User: How can a minibinder cover exposed leucines while satisfying the histidines, hydroxyls and charges around them? That is the problem at this largely helical site on chemotaxis protein CheX from Tranquillimonas rosea.

Target: MPDALLLSDRLDHAATAALHADLLARRGTALEVDGRKVTFLGTLAAQLLVSAKKTWAQDGLAFHITPSEDMAAQVDGLGLGEELLDGEAPR

Starting binder: MKKTNLEIIEELLKPSKDFEEFEEREGYPQSKEEKEKVEKSSEELLEILDKYEAEEDFKPYKKLIKKLKKIVKEQQ

Co-folded model of the target and the binder:
């Protein structure tokens, strides 16, 4: 079964804190992040995901996000789309 | 000496609490109490980013912080 981390529909401050803990707990393994339910992406949550992607890349492990349409639009609006969604680590 | 961006976010989480709620509300702080919280949070967040020389990696977030800080100062 795939080991995917499911993002909550609203990534507010509380969800961002929980996501931070979840990412730390999963560091050291390749990770699929399921963002298909996301309707609101806080700016710090977006920065957290970019930070995690950089950390996984430094670890030499795969990190992939499947965004919702709303999430992708919010990421692009922050100027992070290429870094977070298109700049996936080599497979 | 630099921390990873994940480690930097750990320090940002506490001061960002009241700040992120204004982003979600699609509005700006209105009461004196709300403005004071944003002012304190903004200063602490910027100090953390400066301390770790992380401003470039957190550019969208820094931009939001500075925008709200400016609005609060102009309303005083």
């Amino acid at each position: 079964m795939p080991d995917a981390l499911l993002l909550s529909d609203r990534l507010d401050h509380a969800a961002t804190a929980a996501l931070h803990a979840d990412l730390l707990a999963r560091r050291g393994t390749a990770l699929e992040v399921d963002g298909r339910k996301v309707t609101f992406l806080g700016t710090l949550a977006a920065q957290l995901l970019v930070s995690a992607k950089k950390t996984w890349a430094q670890d030499g492990l795969a990190f992939h996000i499947t965004p919702s349409e709303d999430m992708a639009a919010q990421v692009d609006g922050l100027g992070l789309g290429e870094e977070l969604l298109d700049g996936e680590a080599p497979r | 000496m630099k921390k990873t961006n994940l480690e930097i976010i750990e320090e940002l989480l506490k001061p960002s609490k009241d700040f992120e709620e204004f982003e979600e509300r699609e509005g700006y702080p209105q009461s004196k109490e709300e403005k004071e919280k944003v002012e304190k949070s903004s200063e602490e967040l910027l100090e953390i980013l400066d301390k770790y020389e992380a401003e470039e990696d957190f550019k969208p977030y820094k931009k939001l912080i500075k925008k709200l800080k400016k609005i609060v100062k102009e309303q005083q």

Reply: Hydrophobic packing has to coexist with well-placed polar partners. All structures and outcomes here come from computation, not experiment. Each mutant is built on, and compared with, the best design so far, the incumbent.

User: What is the impact of D57K, Y61W and L64V on binding strength?

Reply: Predicted strength falls sharply, and no reliable pose emerges. In the incumbent, D57 pairs with target K54, Y61 lies against target T43, L44 and Q47, and L64 touches T43. Charge repulsion or tryptophan's bulk could be responsible.

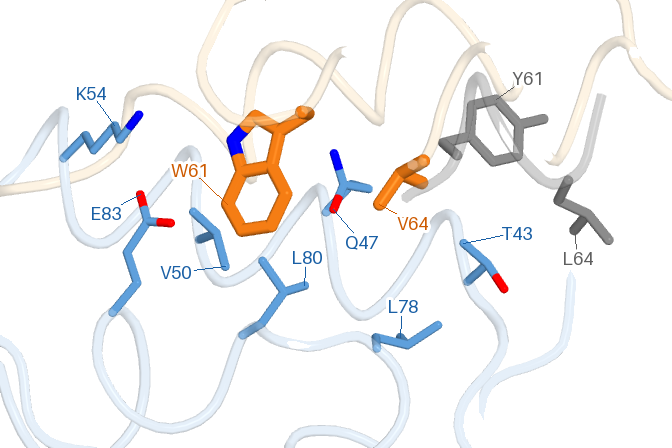
Y61W and L64V overlaid on the earlier pose near target T43 and Q47, with old side chains gray, new ones orange and target residues blue. Dashes in these pictures mark polar contacts in a single prediction; the text follows the consensus of the predictions, so the two can differ.

User: What happens with N5T, E20L and E24K?

Reply: Predicted binding deteriorates greatly, leaving the placement uncertain. N5 normally touches target S51, E20 hydrogen-bonds to the target's L44 backbone, and E24 pairs with target R10. Leucine cannot supply that hydrogen bond and lysine reverses a charge, but neither effect is isolated.

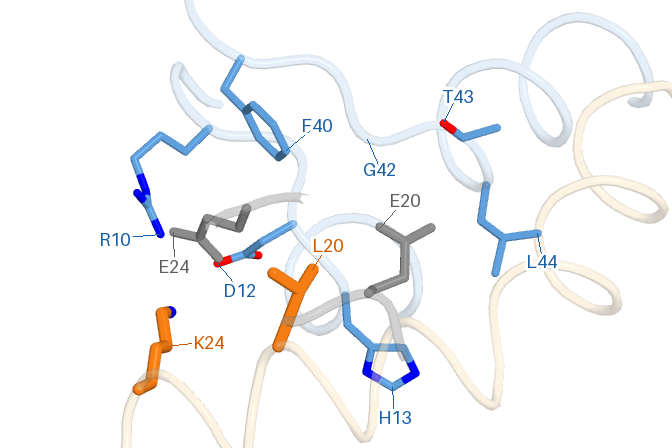
E20L and E24K overlaid on the earlier pose near target R10, H13 and L44.

User: Do T4S and E23A hurt or help?

Reply: They hurt badly in the prediction, with no dependable pose. T4 has no steady contact, whereas E23 hydrogen-bonds to target T43 through both the threonine's backbone and its hydroxyl. Losing that anchor is the likelier cause.

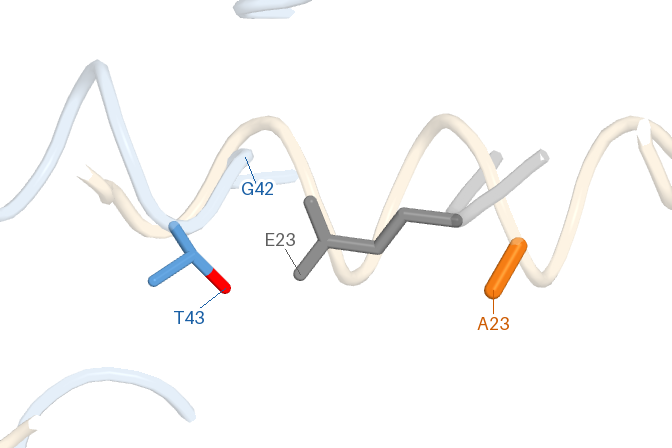
E23A overlaid on the earlier pose beside target G42 and T43.

User: Do P15V and P60N make a better or worse binder?

Reply: A better one, as modelled, and the new incumbent. Position 15 makes no steady contact. P60 rests against target Q47, L78 and L80; asparagine keeps L80 and hydrogen-bonds to the target's G79 backbone, which proline's ring cannot do. Removing a proline may also steady the first helix, where L13 now reaches target L44.

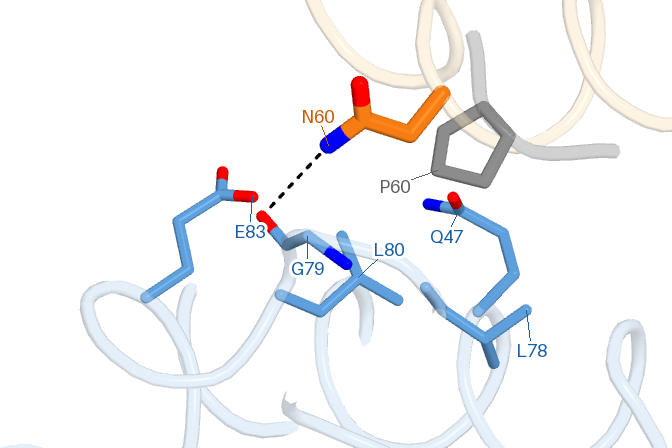
P60N beside target L78, G79 and L80.

User: Will the M1S, T4E, N5D mutant bind worse?

Reply: No, it is expected to bind better, and all three mutations carry forward. Position 4, previously unengaged, forms a salt bridge with target R27, a plausible source of the gain. D5 touches target S51 as asparagine does, and position 1 stays uninvolved.

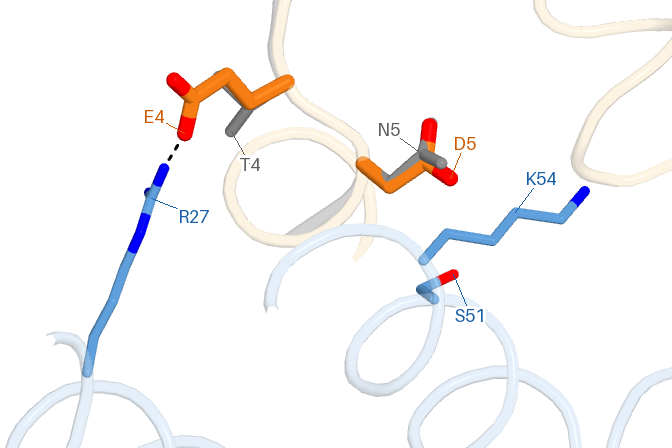
T4E and N5D near target R27, S51 and K54.

User: Is binding impaired by D18P, K62Y and L64V?

Reply: No, predicted binding is enhanced, making this the incumbent. Positions 18 and 62 have no steady target contact, and the smaller V64 keeps target T43 but releases L78. Elsewhere, D5 gains a hydrogen bond to target S51 and E20 one to target H13, while other bonds disappear. These exchanges do not clearly explain the gain.

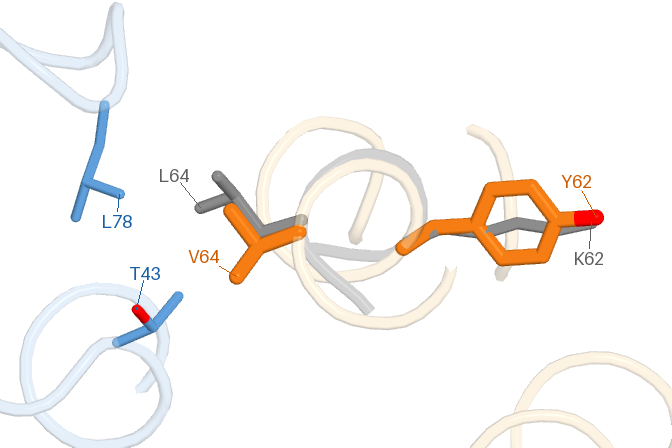
L64V and K62Y, shown with target T43 and L78.

User: How do L13F, E24Y and N60R affect binding strength?

Reply: Computed strength decreases. F13 retains most of leucine's neighbors but loses target H13, as does binder S16, suggesting that the ring fits awkwardly. Y24 gives up the bridge to target R10, and R60 loses asparagine's hydrogen bond, now directed at the target's L78 backbone.

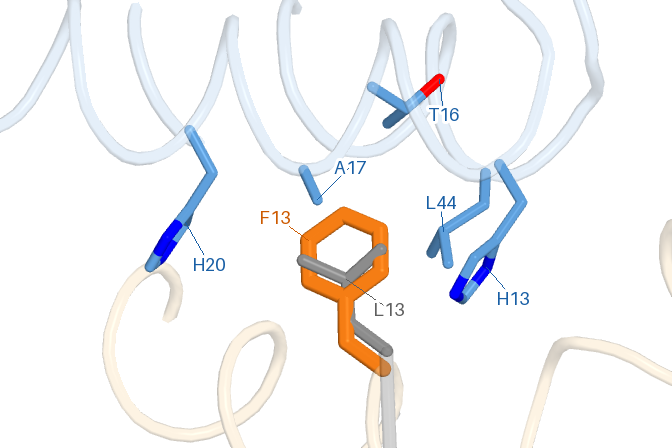
L13F among target H13, T16, A17, H20 and L44.

User: What if the binder carries L6A, S16T and Y61L?

Reply: Binding is predicted to deteriorate severely, without a trustworthy pose. Alanine probably cannot fill L6's space against target L24, S51 and T55. The mutant also branches the serine that bonds to target H13 and removes the ring covering target T43, L44 and Q47.

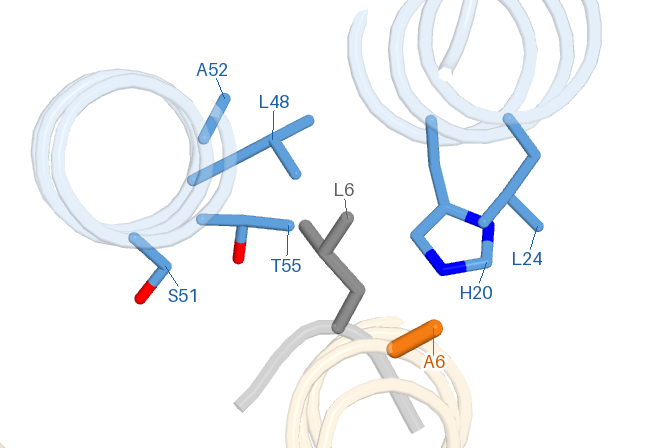
L6A overlaid on the earlier pose near target L24, S51 and T55.

User: Do E10L, K17R and E24Y help or hurt?

Reply: Neither, by prediction, so the incumbent stays. Positions 10 and 17 still touch target H20 and H13, respectively. Y24 trades the bridge to target R10 for packing against target D12 and a bond to H13's backbone, so that bridge looks replaceable.

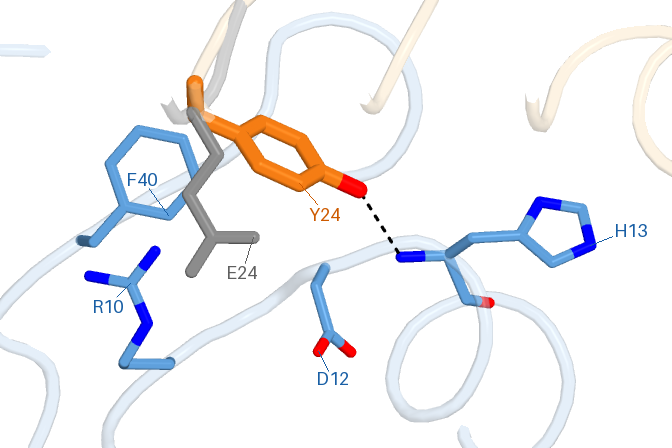
E24Y near target R10, D12, H13 and F40.

User: Is the binder better or worse with D5E, E20D and E24R?

Reply: Neither; modelled binding stays comparable. E5 preserves the bonds to target S51 and K54, while the shorter D20 holds target H13 but loses L44. R24 pairs with target D12 instead of R10. With both charges nearby, either sign meets one attraction and one repulsion.

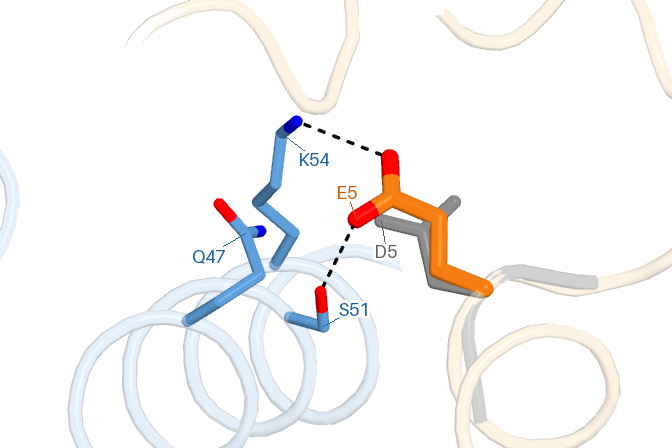
D5E beside target Q47, S51 and K54.

User: Will the D5P, I9V, K17F mutant bind worse?

Reply: Yes, far worse, the prediction says. Proline loses D5's hydrogen bond to target S51 and salt bridge to K54. V9 still meets target H20 and L48, though with less bulk, and F17 only grazes target H13. Lost polar bonds and looser packing may both contribute.

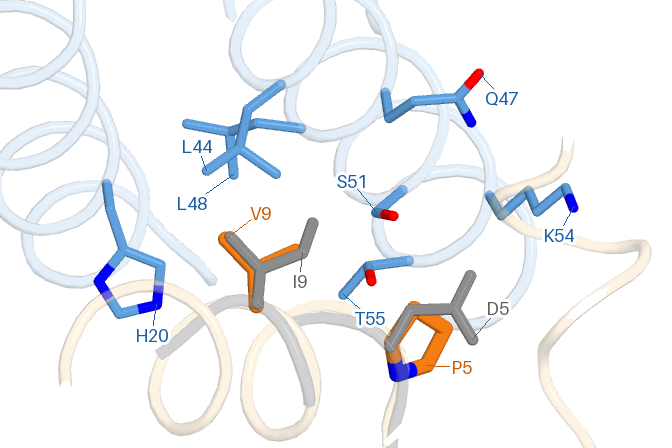
I9V and D5P near target H20, L48, S51 and K54.

User: Do D5E, E20Y and E24Q impair binding?

Reply: No, predicted binding is preserved, and the incumbent stands. E5 keeps aspartate's polar partners, while Q24 retains only target F40. Y20 spreads further than glutamate, hydrogen-bonding to target T16 and the L11 and G42 backbones instead of H13. A broader footprint need not bring a net gain.

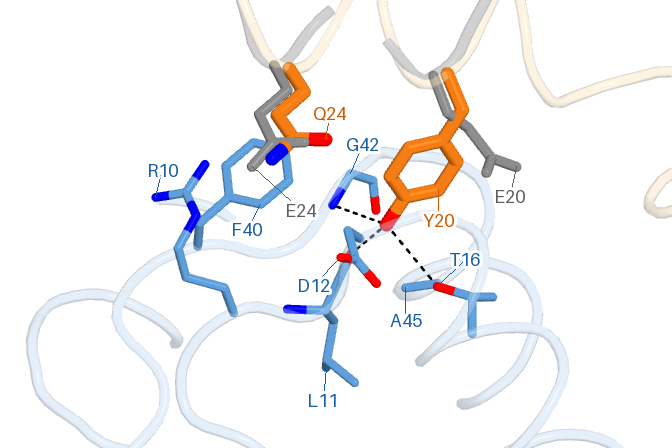
E20Y and E24Q near target L11, T16, F40 and G42.

User: What is the impact of E10D, L12Q and E23D?

Reply: Computed binding strength drops steeply, and the pose is unresolved. In the incumbent, E10 touches target H20 and L12 covers target L44, a poor partner for polar glutamine. Aspartate keeps E23's charge but may be too short to bond with target T43.

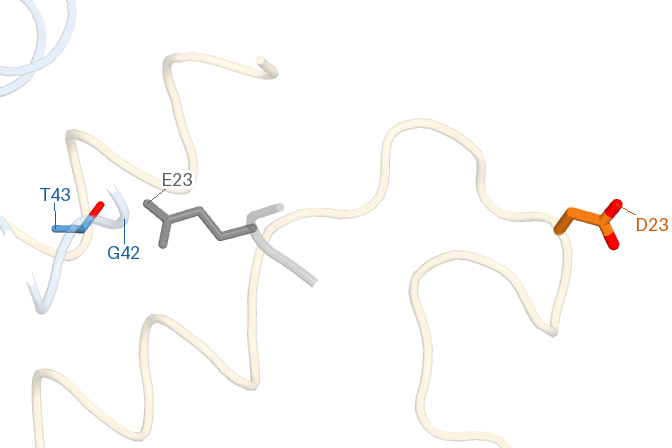
E23D overlaid on the earlier pose beside target G42 and T43.

User: What happens to binding with F58Q and V64N?

Reply: It deteriorates greatly in the model. Q58 still touches target Q47, but N64 loses valine's contact with target T43. The binder shifts, breaking D5's bonds to target S51 and K54, so the original hydrophobic pair may help seat the helices.

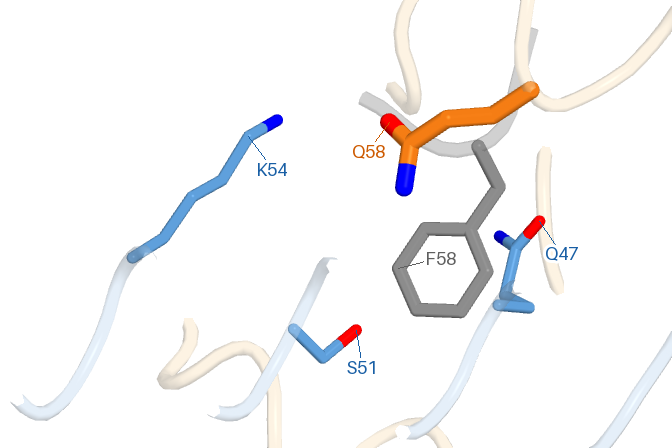
F58Q near target Q47, S51 and K54.

User: Do E24A and E43D hurt or help?

Reply: Neither, as predicted, and they are not kept. Binder position 43 makes no steady contact. A24 still touches target F40 without bridging to R10, perhaps at little cost because repulsion from target D12 also vanishes.

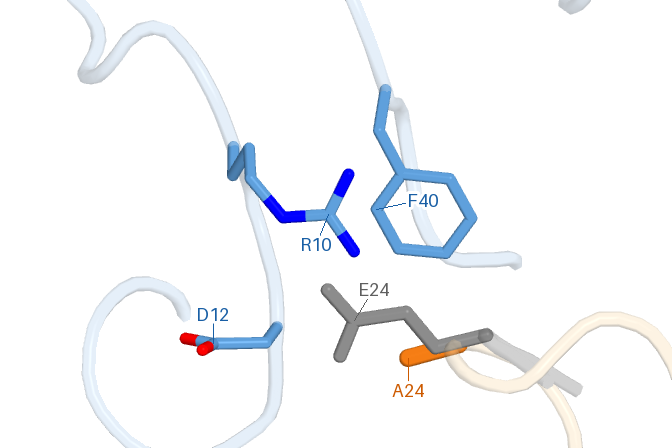
E24A beside target R10, D12 and F40.

User: Do D5A, E24K and Y61W give a better or worse binder?

Reply: A much worse one by prediction, with no credible placement. Alanine cannot make D5's bonds to target S51 and K54, and tryptophan may crowd Y61's seat on target T43, L44 and Q47. Since position 24 tolerates arginine, lysine seems the lesser suspect.

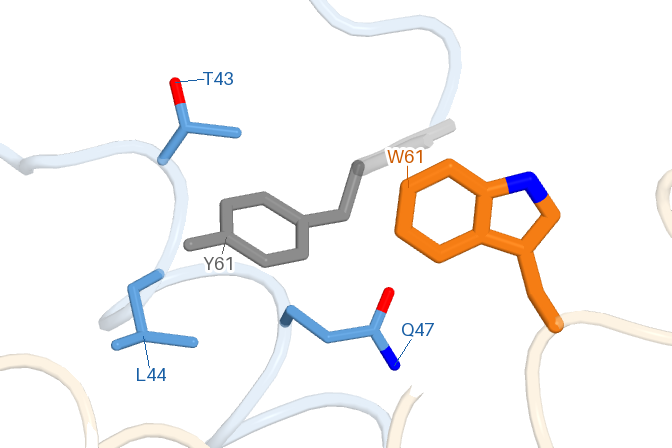
Y61W overlaid on the earlier pose against target T43, L44 and Q47.

User: Will the D5S, E24D, F58Y mutant bind worse?

Reply: Yes, it is expected to bind far worse. S5 still hydrogen-bonds to target S51 but loses its packing and the bridge to target K54. D24 and Y58 keep their predecessors' contacts. That points toward position 5, although tyrosine's added hydroxyl could also matter.

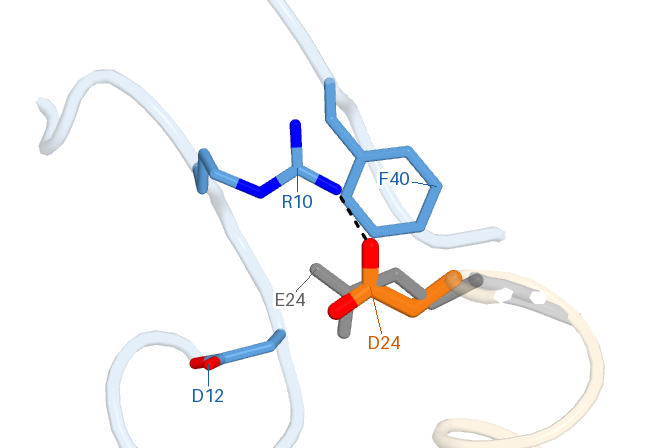
E24D beside target R10, D12 and F40.

User: Which design comes out best, and what does this target want?

Reply: The incumbent carrying M1S, T4E, N5D, P15V, D18P, P60N, K62Y and L64V is predicted to bind far better than the start, with a confidently modelled interface.

Final binder: SKKEDLEIIEELLKVSKPFEEFEEREGYPQSKEEKEKVEKSSEELLEILDKYEAEEDFKNYYKVIKKLKKIVKEQQ

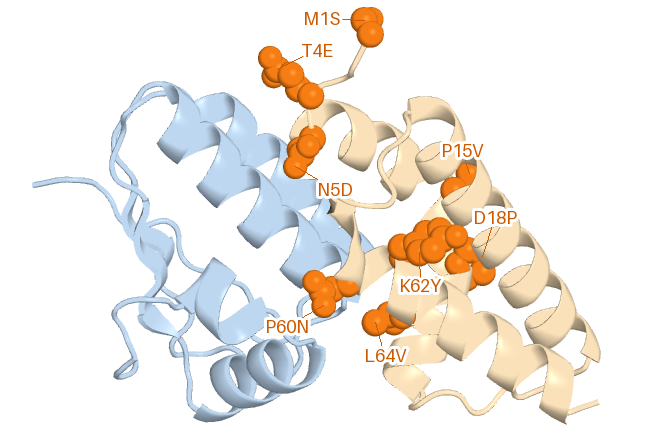
The final complex, with the target pale blue, the binder pale orange and the changed side chains as orange spheres.

The predictions favor an aliphatic stripe of binder L6, I9, L12 and L13 over target H20, L24, L44 and L48, with binder F58, Y61 and V64 covering the patch around target T43 and Q47.

Around that core they favor acids at binder positions 4, 5 and 57, facing target R27 and K54, and a full-length glutamate at 23 for target T43. Binder S16 and E20 supply hydrogen bonds to target H13, and N60 one to the backbone around target L78. Binder position 20 also accepts aspartate or tyrosine, and 24 accepts varied chemistry.

They disfavor losing the acid at 5, shortening L6, I9 or E23, enlarging L13, replacing Y61, or making 12, 58 and 64 more polar. Because these mutations come in groups, each individual preference remains an inference.